Side-chain swaps in a minibinder against a molybdopterin synthase subunit

The target is the molybdopterin synthase sulfur carrier subunit from Pirellulaceae.

Target sequence: MRPCPACEAGVFMAILFIPAQWRDLTAQQTKVEIDATSLREAITELDRRFPGIHTRLFENDVVRPSIQISVDGSLNARNLRTPLSANSEVHFLPAIGGG

Starting binder: EKTVTITFKSKKAFKRAAKSLYKLFFKDEDFEFDEDSSKEILKKYIMSNQAGGGHFDPLSDHSFAVRFKDEDEYENFKSFQKVLFKNHKDVTVR

Predicted complex (target, then binder):
Amino acid sequence: MRPCPACEAGVFMAILFIPAQWRDLTAQQTKVEIDATSLREAITELDRRFPGIHTRLFENDVVRPSIQISVDGSLNARNLRTPLSANSEVHFLPAIGGG
Amino acid sequence: EKTVTITFKSKKAFKRAAKSLYKLFFKDEDFEFDEDSSKEILKKYIMSNQAGGGHFDPLSDHSFAVRFKDEDEYENFKSFQKVLFKNHKDVTVR
């Protein structure tokens, strides 16, 4: 029951780490704290705050195959319904194309 | 300045990590991994993705460091390297 994500707003939020390729969209922020309980909710809110994230992450309404997403260190978080908890760490790892 | 030093147990472990990153993030292309390219592949991926503003230092054939002037970039990379090397028990990060 503790910690409760909804009971103590702003104390234990999910942390979304921004890759260097997206820093122009996030005003050079390296991480963004978002109150979200699922990966989809976190991404939706990130795009609301910083327009353009959806375009970088999605192709035809699915996560681009060239992007890996990690939730709490698990790189197989391609399911947008993946649950997030307080202080969950989300990493977006775009592929390096043409290289 | 803040420094993250990554040391692998052996040259083979370093090569394995570089190969794993190449397969995950260079569009799943088959390749025979040249040991002499291991540092360049790791450098390219790390410096392009999460080590904004950092300076790559190739310490040895099984270790490297990244130095940061910006504390936020340092902390971001510390978090990132945990994800990258989570399943690599033959690596030490300082």

Every structure and effect on binding described here is a computer's prediction about the interface, not a measurement.

1. The first swap is S79N, in the binder's third helix, where serine rests against target F17 and hydrogen-bonds to target H91. The variant underperforms the starting design by a wide margin in silico. It has no reliable bound pose, possibly because asparagine is too long to make the same bond in that space.

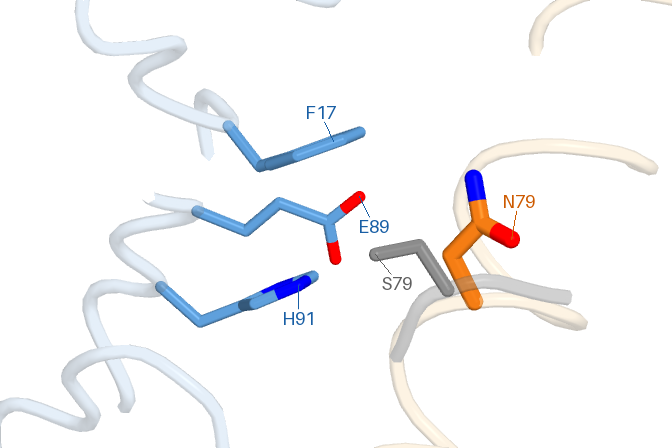
S79N beside target F17, E89 and H91, with the old side chain gray, the new one orange and target residues blue. Dashes in these pictures mark polar contacts in a single prediction; the text follows the consensus of the predictions, so the two can differ.

2. S79G removes that same side chain from beside target F17 and H91. This falls far below the current lead, still the starting design. No convincing complex emerges. Glycine cannot supply serine's hydroxyl and tends to loosen helices, and either could explain the loss.

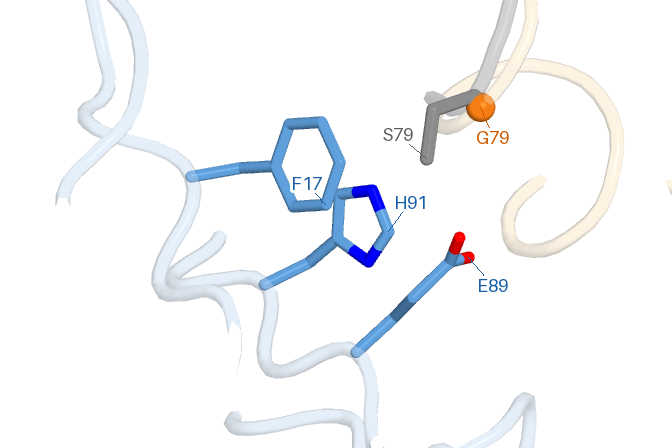
S79G with target F17, E89 and H91.

3. F25Y adds a hydroxyl to a ring in the binder's first helix. F25 lies against target Q68, L93 and A95 and shares a backbone hydrogen bond with target I96. The swap underperforms in silico. Tyrosine keeps only the A95 contact, although binder N49 gains packing against target P94. The hydroxyl probably cannot fit where the ring sat.

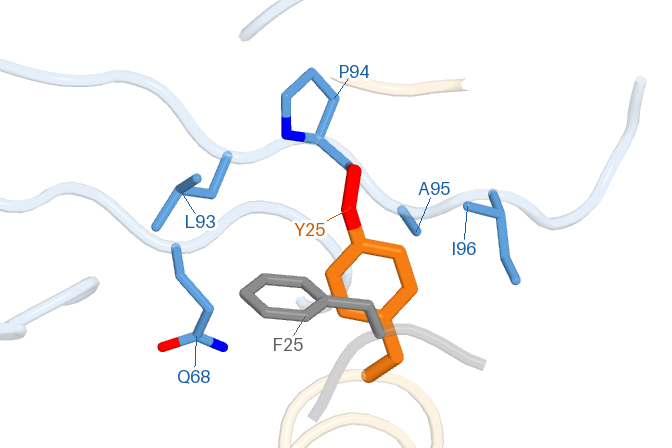
F25Y with target Q68, L93, A95 and I96.

4. F80R replaces a third-helix ring that leans on target H91 and L93. Predicted binding drops steeply, and the binder cannot be placed with confidence. A charged side chain is likely a poor partner for the target's nonpolar L93.

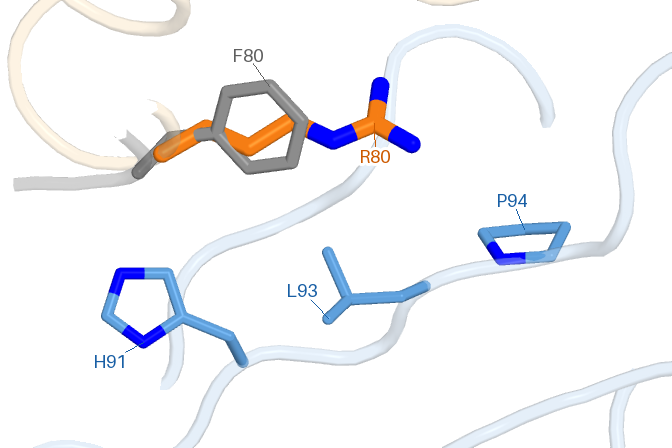
F80R with target H91, L93 and P94.

5. E73Q neutralizes a third-helix glutamate that forms a salt bridge with target R23 and touches target T30. It underperforms badly in silico, leaving no trustworthy pose. Glutamine is nearly the same size, which points to the lost charge as the cause.

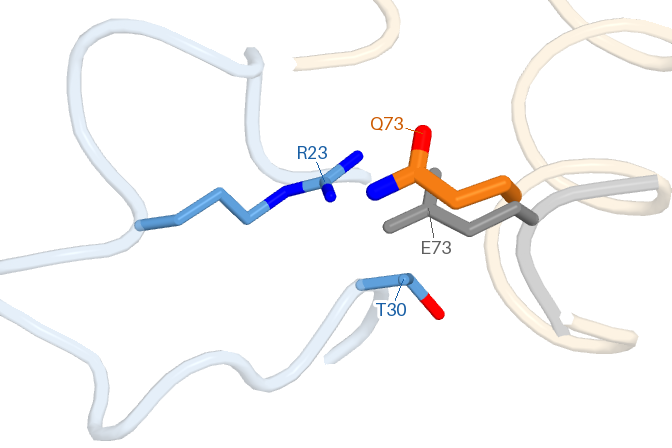
E73Q laid onto the earlier design's pose, with target R23 and T30.

6. Q50W changes a second-helix glutamine that only grazes target P19 and F92. The current lead far outperforms this variant in silico. Its docking is uncertain, perhaps because even this lightly engaged site has no room for an indole.

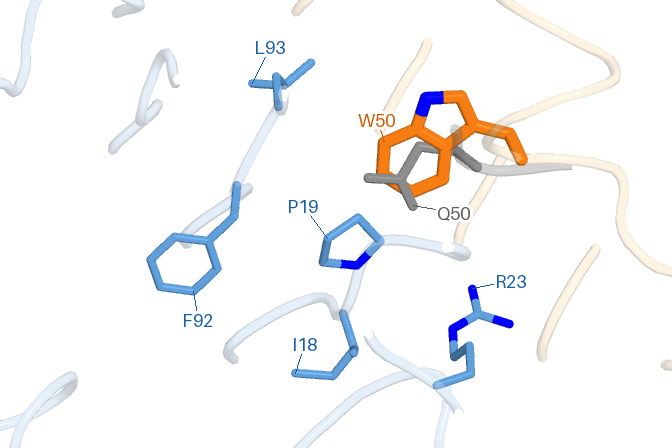
Q50W laid onto the earlier design's pose, with target P19, R23 and F92.

7. V83T exchanges a methyl for a hydroxyl on the third helix, where valine nestles against target S70 and H91. The computed result is much poorer, with no dependable binding arrangement. Since the shape hardly changes, this spot seems to need a nonpolar surface.

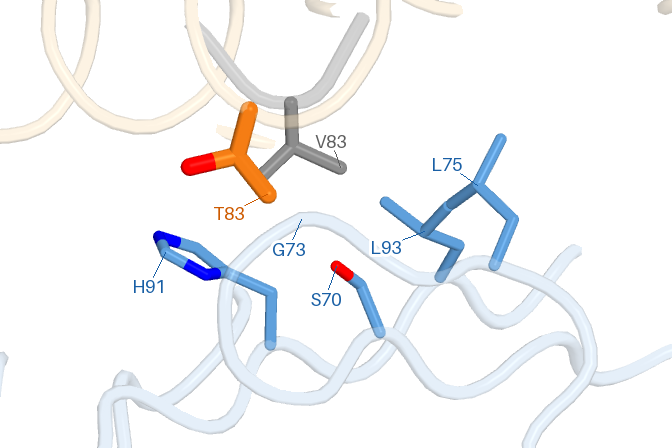
V83T with target S70, L75 and H91.

8. D30K reverses the charge of a binder loop residue that has no lasting contact with the target. It outperforms the starting design in silico and becomes the current lead. The lysine makes no steady contact either, but binder N76 gains hydrogen bonds to target R23 and the backbone of target T30. The benefit looks indirect, and the contacts do not show how it arises.

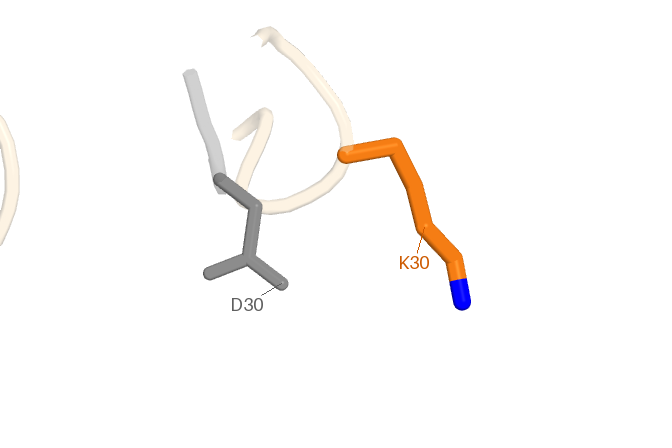
D30K, with no target residue near enough to draw.

9. E73A, made on the lead that now carries K30, trims away the glutamate paired with target R23. The variant heavily underperforms in silico and finds no settled pose. Alanine and glutamine both lack the negative charge, which suggests that these designs rely on the salt bridge.

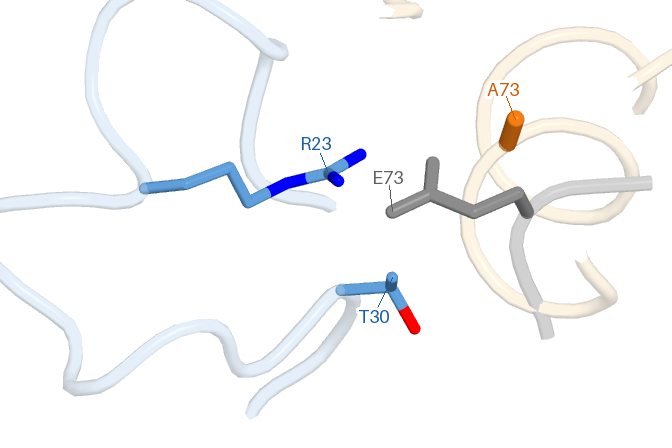
E73A laid onto the earlier design's pose, with target R23 and T30.

10. L84F enlarges a third-helix leucine that touches target L93. Modelled binding is far worse than for the current lead. The complex is too uncertain to read, but a rigid ring may crowd a space that leucine already fills.

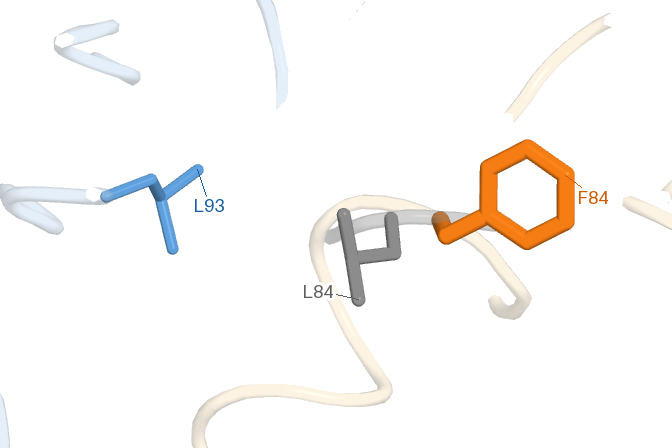
L84F with target L93.

11. S79A deletes just the hydroxyl from the serine that contacts target F17 and bonds to target H91. In silico, it underperforms severely. Alanine still touches F17, but the H91 bond is gone. Binder N49 also loses its hydrogen bonds to target Q21 and the P94 backbone, and binder N76 loses its bond to target R23. Taken with S79N and S79G, this suggests that a small, precisely placed hydroxyl helps align the wider interface.

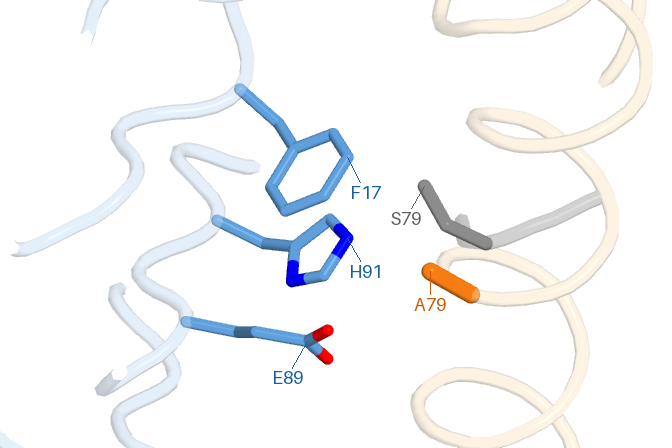
S79A with target F17, E89 and H91.

12. F25Q puts a polar amide in place of the ring covering target Q68, L93 and A95. The prediction lands far behind the current lead, with no credible pose. Tyrosine cost less at this position, so the patch appears to want a ring, preferably an entirely nonpolar one.

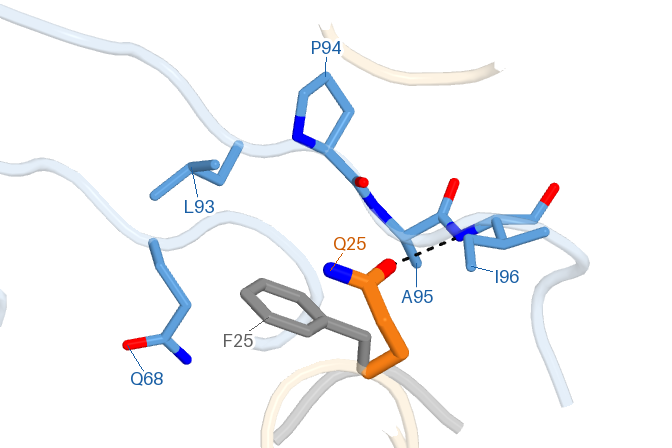
F25Q with target Q68, L93 and A95.

13. This trial combines F14M+N49Q+K69E+N76F. Binder F14, in the first helix, and K69, in a loop, have no regular target partners. N49, in the second helix, hydrogen-bonds to target Q21 and the backbones of A20 and P94. N76, in the third, bonds to target R23 and the T30 backbone while also resting on T30. Together the swaps outperform the current lead in silico, and all are carried forward. F76 spreads across target F17, I18, T30 and H91, Q49 merely brushes the target, and M14 and E69 stay uninvolved. Binder K27 gains a backbone bond to target I96, binder D72 meets target T30, and binder S79 adds a bond to target E89. Binder F80 gives up target F17, I18 and P19. Burying the new ring plausibly outweighs the lost hydrogen bonds, but no swap is tested alone, so none can take the credit.

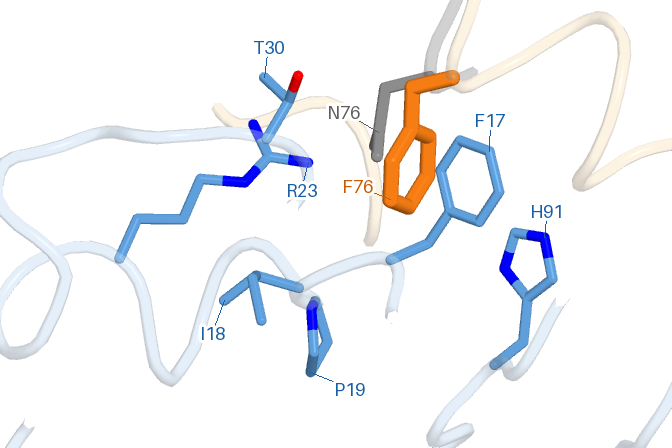
N76F with target F17, I18, T30 and H91.

14. Next comes F26L+Q49N+F76L+K82I. Binder loop residue F26 touches target I96, Q49 skims the target around Q21, F76 covers target F17, I18, T30 and H91, and third-helix K82 forms a salt bridge with target E89. The set greatly underperforms in silico. L26 keeps its contact and N49 bonds to target Q21, but L76 reaches only target F17 and T30, and I82 has no stable partner. Binder F25 and K27 lose their backbone bonds to target I96, and binder D72 leaves target T30. Added packing by binder F25 and F80 does not compensate. The missing ring and salt bridge are reasonable suspects, though the effects cannot be separated.

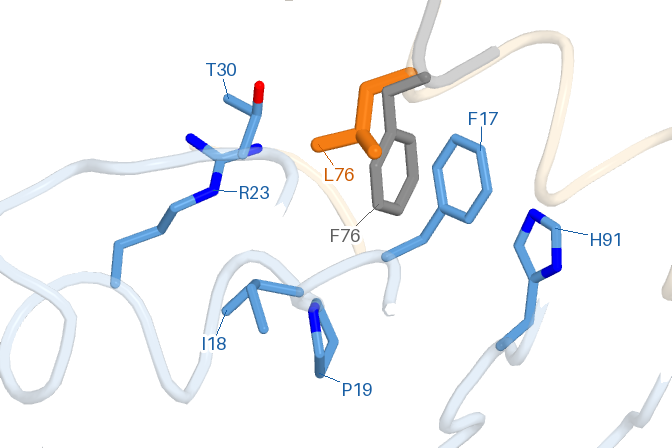
F76L with target F17, I18, T30 and H91.

15. D36E lengthens an acidic binder loop residue that does not consistently touch the target. It performs about level with the current lead in silico and is not kept. Glutamate is equally unengaged, as might be expected for a conservative change outside the interface.

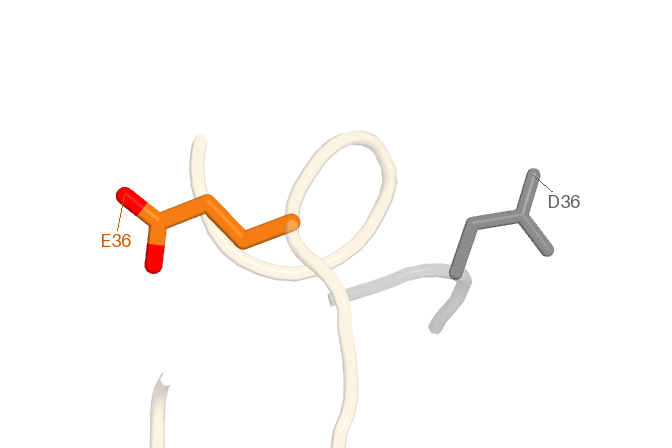
D36E with the old binder laid onto the new pose and no target residue close enough to draw.

16. D28Y replaces a binder loop aspartate lying against G97 and G98 in the target's tail. The variant outperforms the current lead in silico and takes its place. Tyrosine contacts target S66, A95 and G98, and binder E29 now leans on target I96, while binder K27 loses its backbone bond to that residue. A broad ring probably covers these small, uncharged residues better than a short carboxylate does.

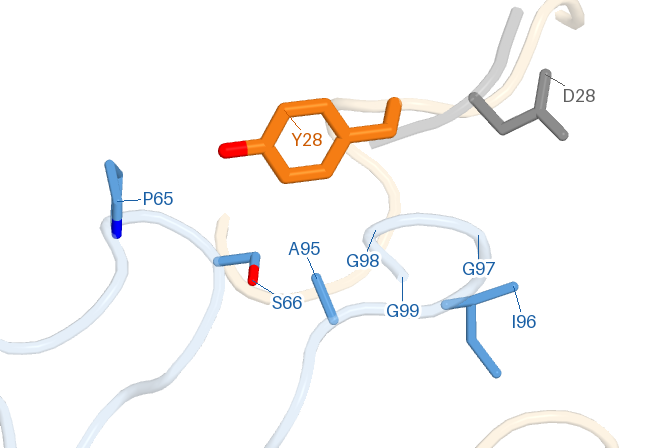
D28Y with target S66, A95, I96, G97 and G98.

17. D72P+F76M+S79R+F80R alters the binder's third helix. D72 touches target T30, F76 spans target F17, I18, T30 and H91, S79 sits on target F17 and bonds to E89 and H91, and F80 meets target H91 and L93. This combination underperforms by a long way in silico. With no reliable pose, the blame cannot be divided, although F80R was already costly alone in an earlier design and no other replacement for S79 has been tolerated.

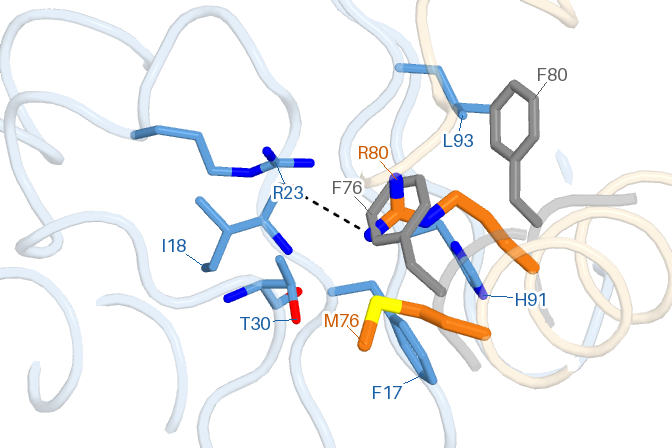
F76M+F80R with target F17, I18, T30, H91 and L93.

The best design overall comes from trial 16. It carries F14M+D28Y+D30K+N49Q+K69E+N76F, far outperforms the start in silico, and has a confidently predicted interface.

Final binder: EKTVTITFKSKKAMKRAAKSLYKLFFKYEKFEFDEDSSKEILKKYIMSQQAGGGHFDPLSDHSFAVRFEDEDEYEFFKSFQKVLFKNHKDVTVR

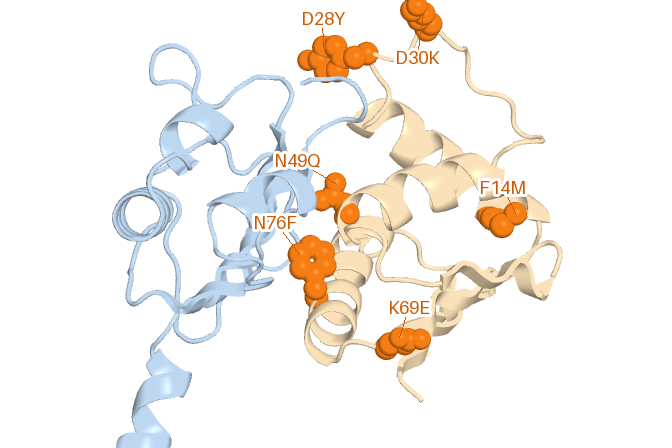
The final complex, with the target pale blue, the binder pale orange and side chains that differ from the start as orange spheres.

The predictions favor a binder that lays a largely nonpolar helix face across the target's strands. That means phenylalanine at binder position 80 against target H91 and L93, valine at 83, leucine rather than phenylalanine at 84, and probably a ring at 76 over target F17 and I18. Among these, binder position 79 needs serine's small hydroxyl, which bonds to target E89 and H91. Toward the target's tail, the preference is for aromatics: binder F25 on target Q68 and L93, binder Y28 on target S66, A95 and G98, and binder F26 and Y45 around target I96.

Charge pairs appear to help as well. Binder K82 meets target E89, though it is never tested alone. Binder E73 seems to need its charge for target R23 in the earlier designs, but it is not among the final contacts.

The swaps to avoid, by these predictions, are those that add polarity at binder positions 25, 80 or 83, put bulky rings at 50 or 84, or replace the serine at 79.